# Substitutions in a nanobody against a tick lipocalin

One lysine stood out at the binding site. It sat on a β-strand, with its backbone available for hydrogen bonds and a side chain offering both a hydrocarbon stem and a positive tip. It belonged to our target, a lipocalin/cytosolic fatty-acid binding domain-containing protein from the tick Amblyomma.

The target sequence: MLTMLTVALSLFSLVSSKSSNAQNIPYEEDPVHFHEQYILHVVTINERLYTKSRNHQTSSHYRCQSADMIERISDTEYKYKLRARNGNQSTDPYVEHKAYAKLFKTGKHSDYNAASITMLNSIDPSLRRVSGSGPGTLHEVHTTMKLMTMNDKETCFVFVVETGGNQKQCEILMTATTAAENIPEQCKKVYEKECLGPYLTLYDNTCQ

The starting binder, a nanobody: EVQLVESGGGLVQAGGSLRLSCVASGIDVAIRVLAWYRQPPGNERDWVATIRGRDTFYADSVKGRFTVSRDNAKNTLYLQMNSLEPEDTATYYCWDDLDDIWGQGTLVTVSS

All structures and binding changes here were computed by prediction, and none was measured. Residues are numbered sequentially along each chain, without an antibody numbering scheme.

That lysine was the target's Lys98. At the start, the binder's CDR3 loop met it through Asp97 and Leu98, while CDR1 paired with the same strand at target Glu96. CDR2 and nearby framework residues reached other parts of the surface. Each variant was built on the best design so far, the current lead, and compared with it.

Variant 1. There was reason to expect that p.Asp99Leu, in CDR3, made binding neither stronger nor weaker. The aspartate had only grazed target Lys79, and the leucine found no lasting partner. Apparently the charge at this position contributed little, and the starting design remained the current lead.

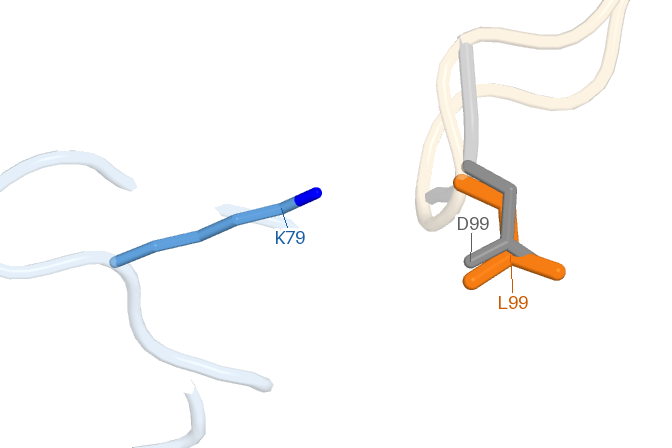
The p.Asp99Leu substitution, with the old side chain in gray, the new one in orange and target Lys79 in blue. Only one of the repeated predictions is pictured each time, with dashes for its possible hydrogen bonds; the discussion ignores those that don't recur across predictions.

Variant 2. The CDR3 substitution p.Asp97Gln was predicted to underperform the current lead by a wide margin. Glutamine kept a hydrogen bond to the backbone of target Lys98, but lost the one from its own backbone and the packing against target His97. Binder Arg52 and Leu98 also lost contacts. A longer, neutral side chain seemed to unsettle the surrounding interface, so aspartate stayed.

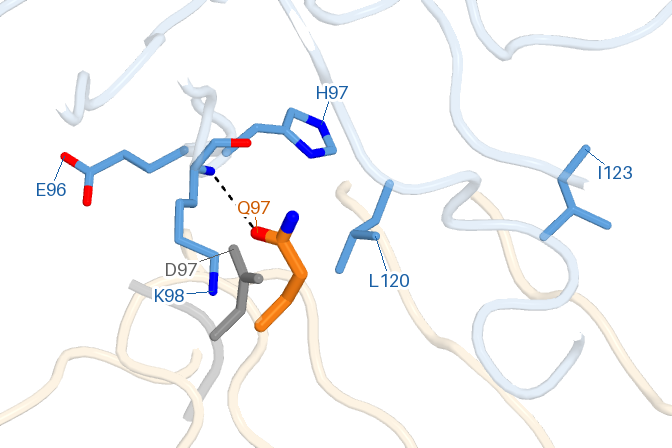
The p.Asp97Gln substitution beside target Glu96, His97, Lys98, Leu120 and Ile123.

Variant 3. In the model, the CDR2 variant p.Thr50Leu engaged the target more strongly than the current lead did. Threonine had merely brushed target Ser122 and Leu138, whereas leucine settled against Leu138. Elsewhere, binder Asp97 gained contact with target Leu120, and binder Arg52 left target Ile123. The longer, nonpolar side chain probably suited its hydrophobic neighbor, and Leu50 was carried forward.

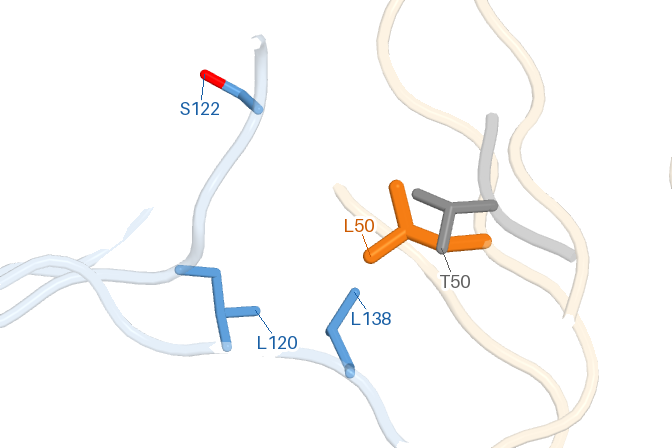
The p.Thr50Leu substitution with target Leu120, Ser122 and Leu138.

Variant 4. Versus the current lead, the CDR3 variant p.Leu98Glu was predicted to be a far weaker binder. Leucine had rested against target Lys81 and Lys98, with its backbone hydrogen-bonded to target Lys79. You might have expected those lysines to welcome an acid, but with glutamate the binder could not be placed reliably. Perhaps their hydrocarbon stems mattered more here than their charges. Leucine was retained.

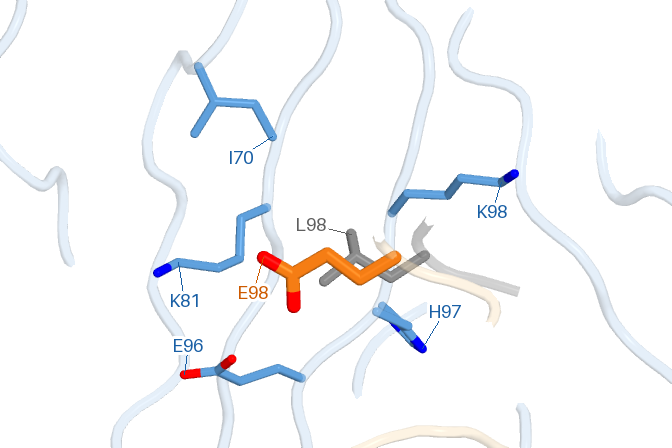
The p.Leu98Glu substitution near target Ile70, Lys81, Glu96, His97 and Lys98.

Variant 5. With p.Arg54Leu in CDR2, the modelled binder held the target about as firmly as before. Arginine had formed a salt bridge with target Asp92 and leaned on Pro93, while leucine only skimmed target Asn86. The lost contacts did not explain the tie, although surface salt bridges often add little because water competes for the charges. The current lead kept Arg54.

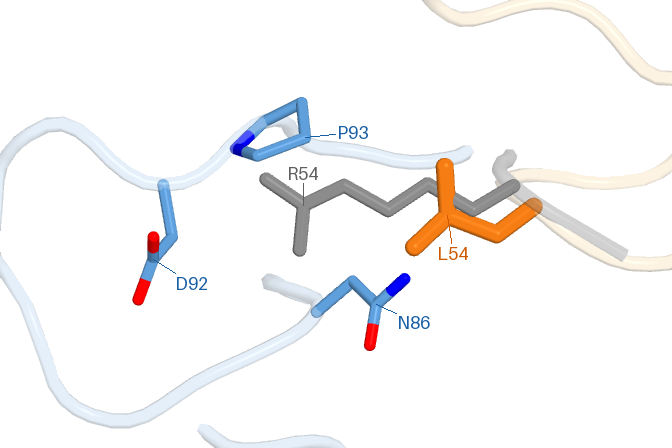
The p.Arg54Leu substitution alongside target Asn86, Asp92 and Pro93.

Variant 6. With p.Ile31Ala in place in CDR1, the binder was expected to bind less well. The backbone-to-backbone hydrogen bond with target Glu96 survived, but the packing against target Tyr94 and Glu96 disappeared, and binder Asp97 lost touch with target Leu120. This suggested that backbone pairing benefited from a side chain large enough to cover the strand. Isoleucine stayed.

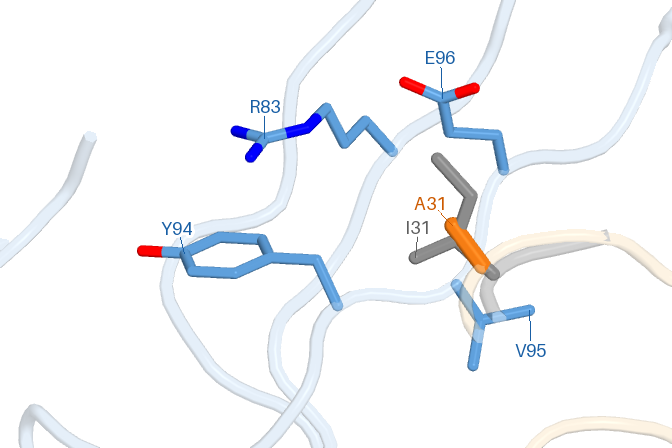
The p.Ile31Ala substitution with target Arg83, Tyr94, Val95 and Glu96.

Variant 7. There was reason to expect that p.Asp97Met made binding much weaker. In the current lead, this CDR3 aspartate both hydrogen-bonded to the backbone of target Lys98 and formed a salt bridge with its side chain. Methionine did neither, although it lay against target His97, Lys98 and Leu120, and the binder shifted on the target. Nonpolar contact appeared a poor replacement for the short acid, so the substitution was dropped.

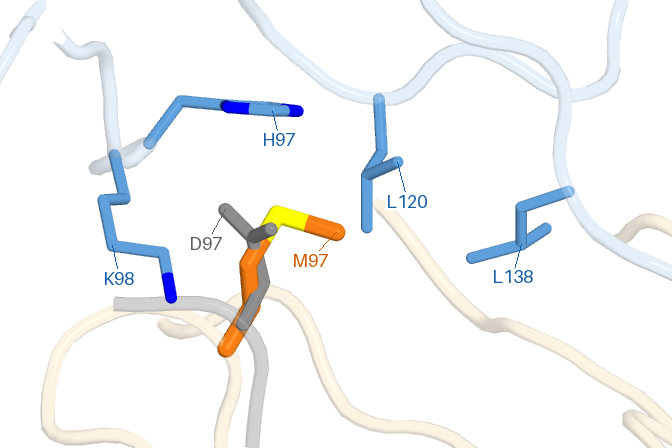
The p.Asp97Met substitution among target His97, Lys98, Leu120 and Leu138.

Variant 8. The substitution p.Leu98Gly fell far short of the current lead in predicted binding. Glycine scarcely reached target Lys79 and Lys98, giving up leucine's packing and its backbone hydrogen bond. Binder Asp97 lost target Leu120, while binder Arg52 picked up target His97. Removing the side chain probably left a gap and loosened CDR3, and the change was not kept.

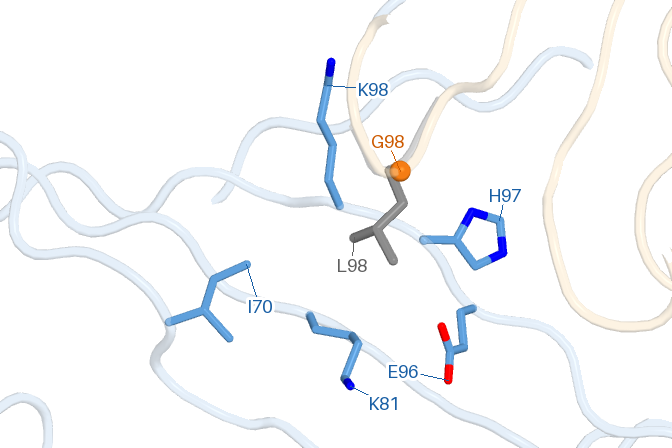
The p.Leu98Gly substitution beside target Ile70, Lys81, Glu96, His97 and Lys98.

Variant 9. The CDR3 variant p.Asp100Pro was computed to engage the target less strongly than the current lead. Both residues made only glancing contact with target Lys98, so the local contacts explained little. Farther away, binder Arg54 parted from target Pro93. Proline's restricted backbone may have strained the loop, and this variant was set aside.

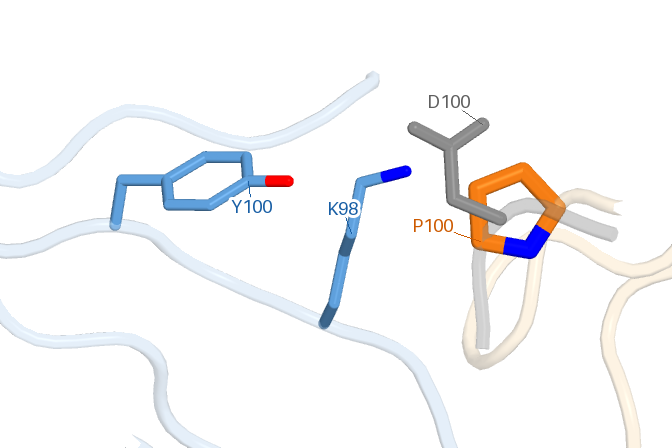
The p.Asp100Pro substitution with target Lys98 and Tyr100.

Variant 10. Versus the current lead, p.Asp100Glu was predicted to be the stronger binder. Where aspartate had hardly reached the target, glutamate formed a salt bridge with target Lys79, lay against target Lys98 and Tyr100, and hydrogen-bonded to that tyrosine. Binder Phe57 gained contact with target Pro125, although binder Asp97 gave up its own backbone's hydrogen bond and its contact with target Leu120. One extra methylene seemingly brought the same charge within reach of its partners. Glu100 joined Leu50 in the current lead.

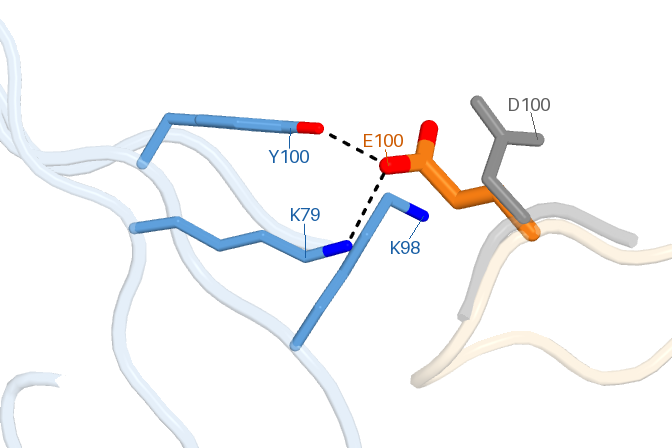
The p.Asp100Glu substitution with target Lys79, Lys98 and Tyr100.

Variant 11. With p.Leu98Trp, the binder was predicted to hold the target far less firmly. This CDR3 leucine had nestled among target Lys81, His97 and Lys98, and tryptophan yielded no trustworthy arrangement of the complex. Its large ring may simply not have fitted. Taken with glutamate and glycine, it suggested that both size and nonpolar character mattered here. Leucine remained.

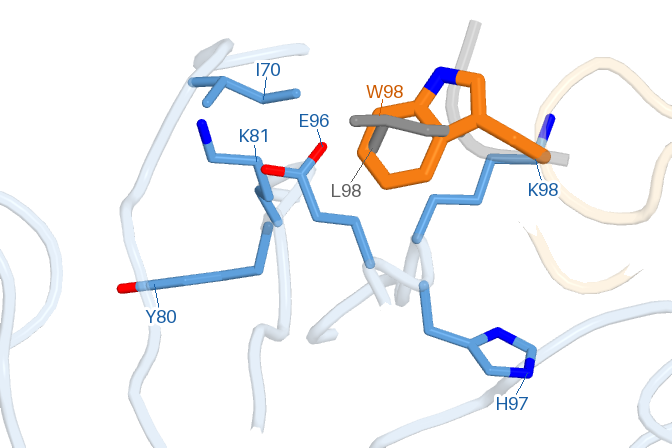
The p.Leu98Trp substitution near target Ile70, Tyr80, Lys81, Glu96, His97 and Lys98.

Variant 12. With p.Tyr58Leu in place in CDR2, the binder was expected to bind about the same. Neither side chain made sustained contact with the target, which probably accounted for the tie. Binder Arg54 acquired a hydrogen bond to the backbone of target Asn86 without evident benefit, and the current lead was unchanged.

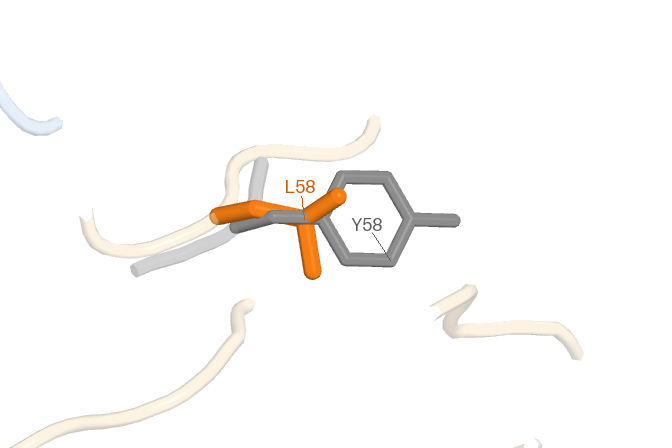
The p.Tyr58Leu substitution, with no target residue near enough to be drawn.

Variant 13. There was reason to expect that p.Leu50Thr, restoring the original CDR2 residue, made binding much weaker. Threonine sat against target Ser122 instead of Leu138. Binder Arg52 lost its packing with Ser122, and both it and binder Val33 gained contact with target Ile123. Those gains apparently could not replace the pairing of the two leucines, so Leu50 stayed.

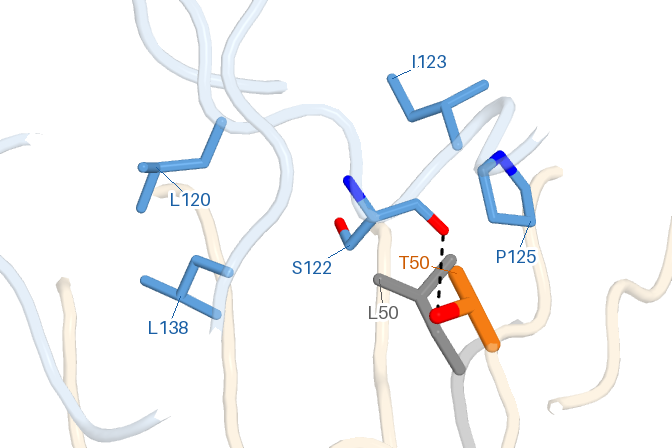
The p.Leu50Thr substitution among target Leu120, Ser122, Ile123, Pro125 and Leu138.

Variant 14. The CDR2 substitution p.Arg52Met outperformed the current lead in predicted binding. Arginine had touched target Ser122 and hydrogen-bonded to its backbone. Methionine instead lay against target Tyr62 and Ile123, while binder Phe57 lost contact with target Pro125. A flexible, uncharged side chain probably suited that aromatic and aliphatic patch better, and Met52 was carried forward.

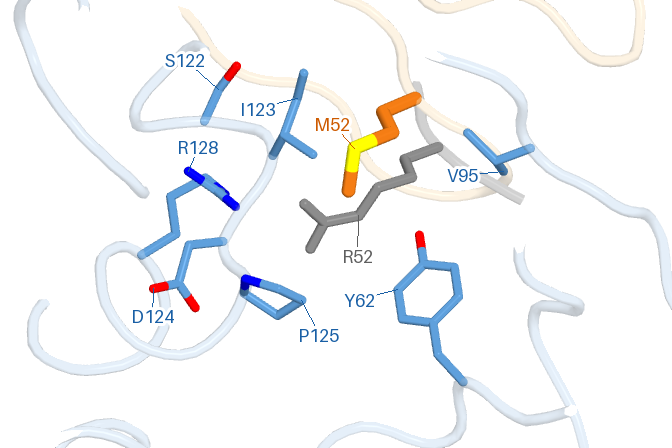
The p.Arg52Met substitution with nearby target residues, including Tyr62, Ser122, Ile123 and Pro125.

Variant 15. In the model, the CDR1 variant p.Ile31Val engaged the target about as strongly as the current lead did. Valine preserved both the packing against target Tyr94 and Glu96 and the backbone pairing with Glu96. Unlike alanine, this branched side chain seemed large enough for the job. With nothing gained, isoleucine was kept.

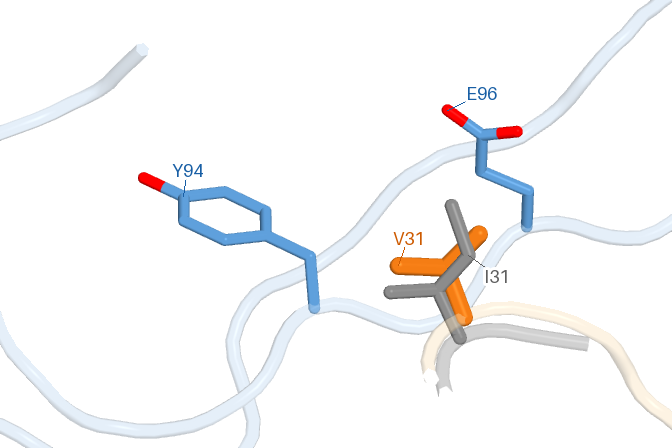
The p.Ile31Val substitution beside target Tyr94 and Glu96.

The best design overall therefore carried p.Thr50Leu, p.Arg52Met and p.Asp100Glu. Its predicted binding was far better than that of the starting nanobody, and its interface was modelled with confidence.

The final sequence: EVQLVESGGGLVQAGGSLRLSCVASGIDVAIRVLAWYRQPPGNERDWVALIMGRDTFYADSVKGRFTVSRDNAKNTLYLQMNSLEPEDTATYYCWDDLDEIWGQGTLVTVSS

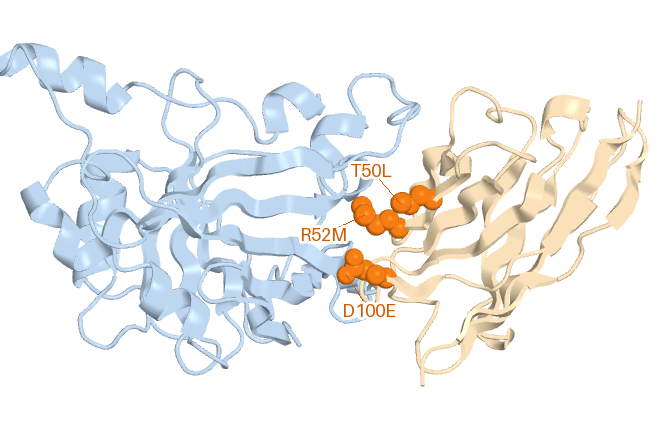
The whole final complex, with the target in pale blue, the binder in pale orange and the side chains that differ from the start as orange spheres.

So what did this target want from a binder? Around the target's lysines, the predictions favored a closely fitted CDR3. That meant a short acid at binder position 97 to engage both the backbone and the charge of target Lys98, a leucine at position 98 to pack among target Lys81, His97 and Lys98, and a glutamate at position 100, long enough to reach target Lys79 and Tyr100.

Elsewhere, the predictions favored nonpolar side chains of moderate size: leucine at binder position 50 against target Leu138, methionine at 52 against target Tyr62 and Ile123, and isoleucine or valine at 31 over target Tyr94 and Glu96. Binder Val33, Trp47, Phe57 and Trp95 also lined the final interface but were never varied, while positions 54, 58 and 99 each accepted leucine with little predicted effect.

The predictions argued against shrinking binder position 31 to alanine, returning 50 to threonine, or putting proline at 100. They argued strongly against a longer, neutral residue at 97, and against making 98 acidic, tiny or bulky. Even on this lysine-rich surface, a negative charge appeared to help only where its position and reach suited a partner.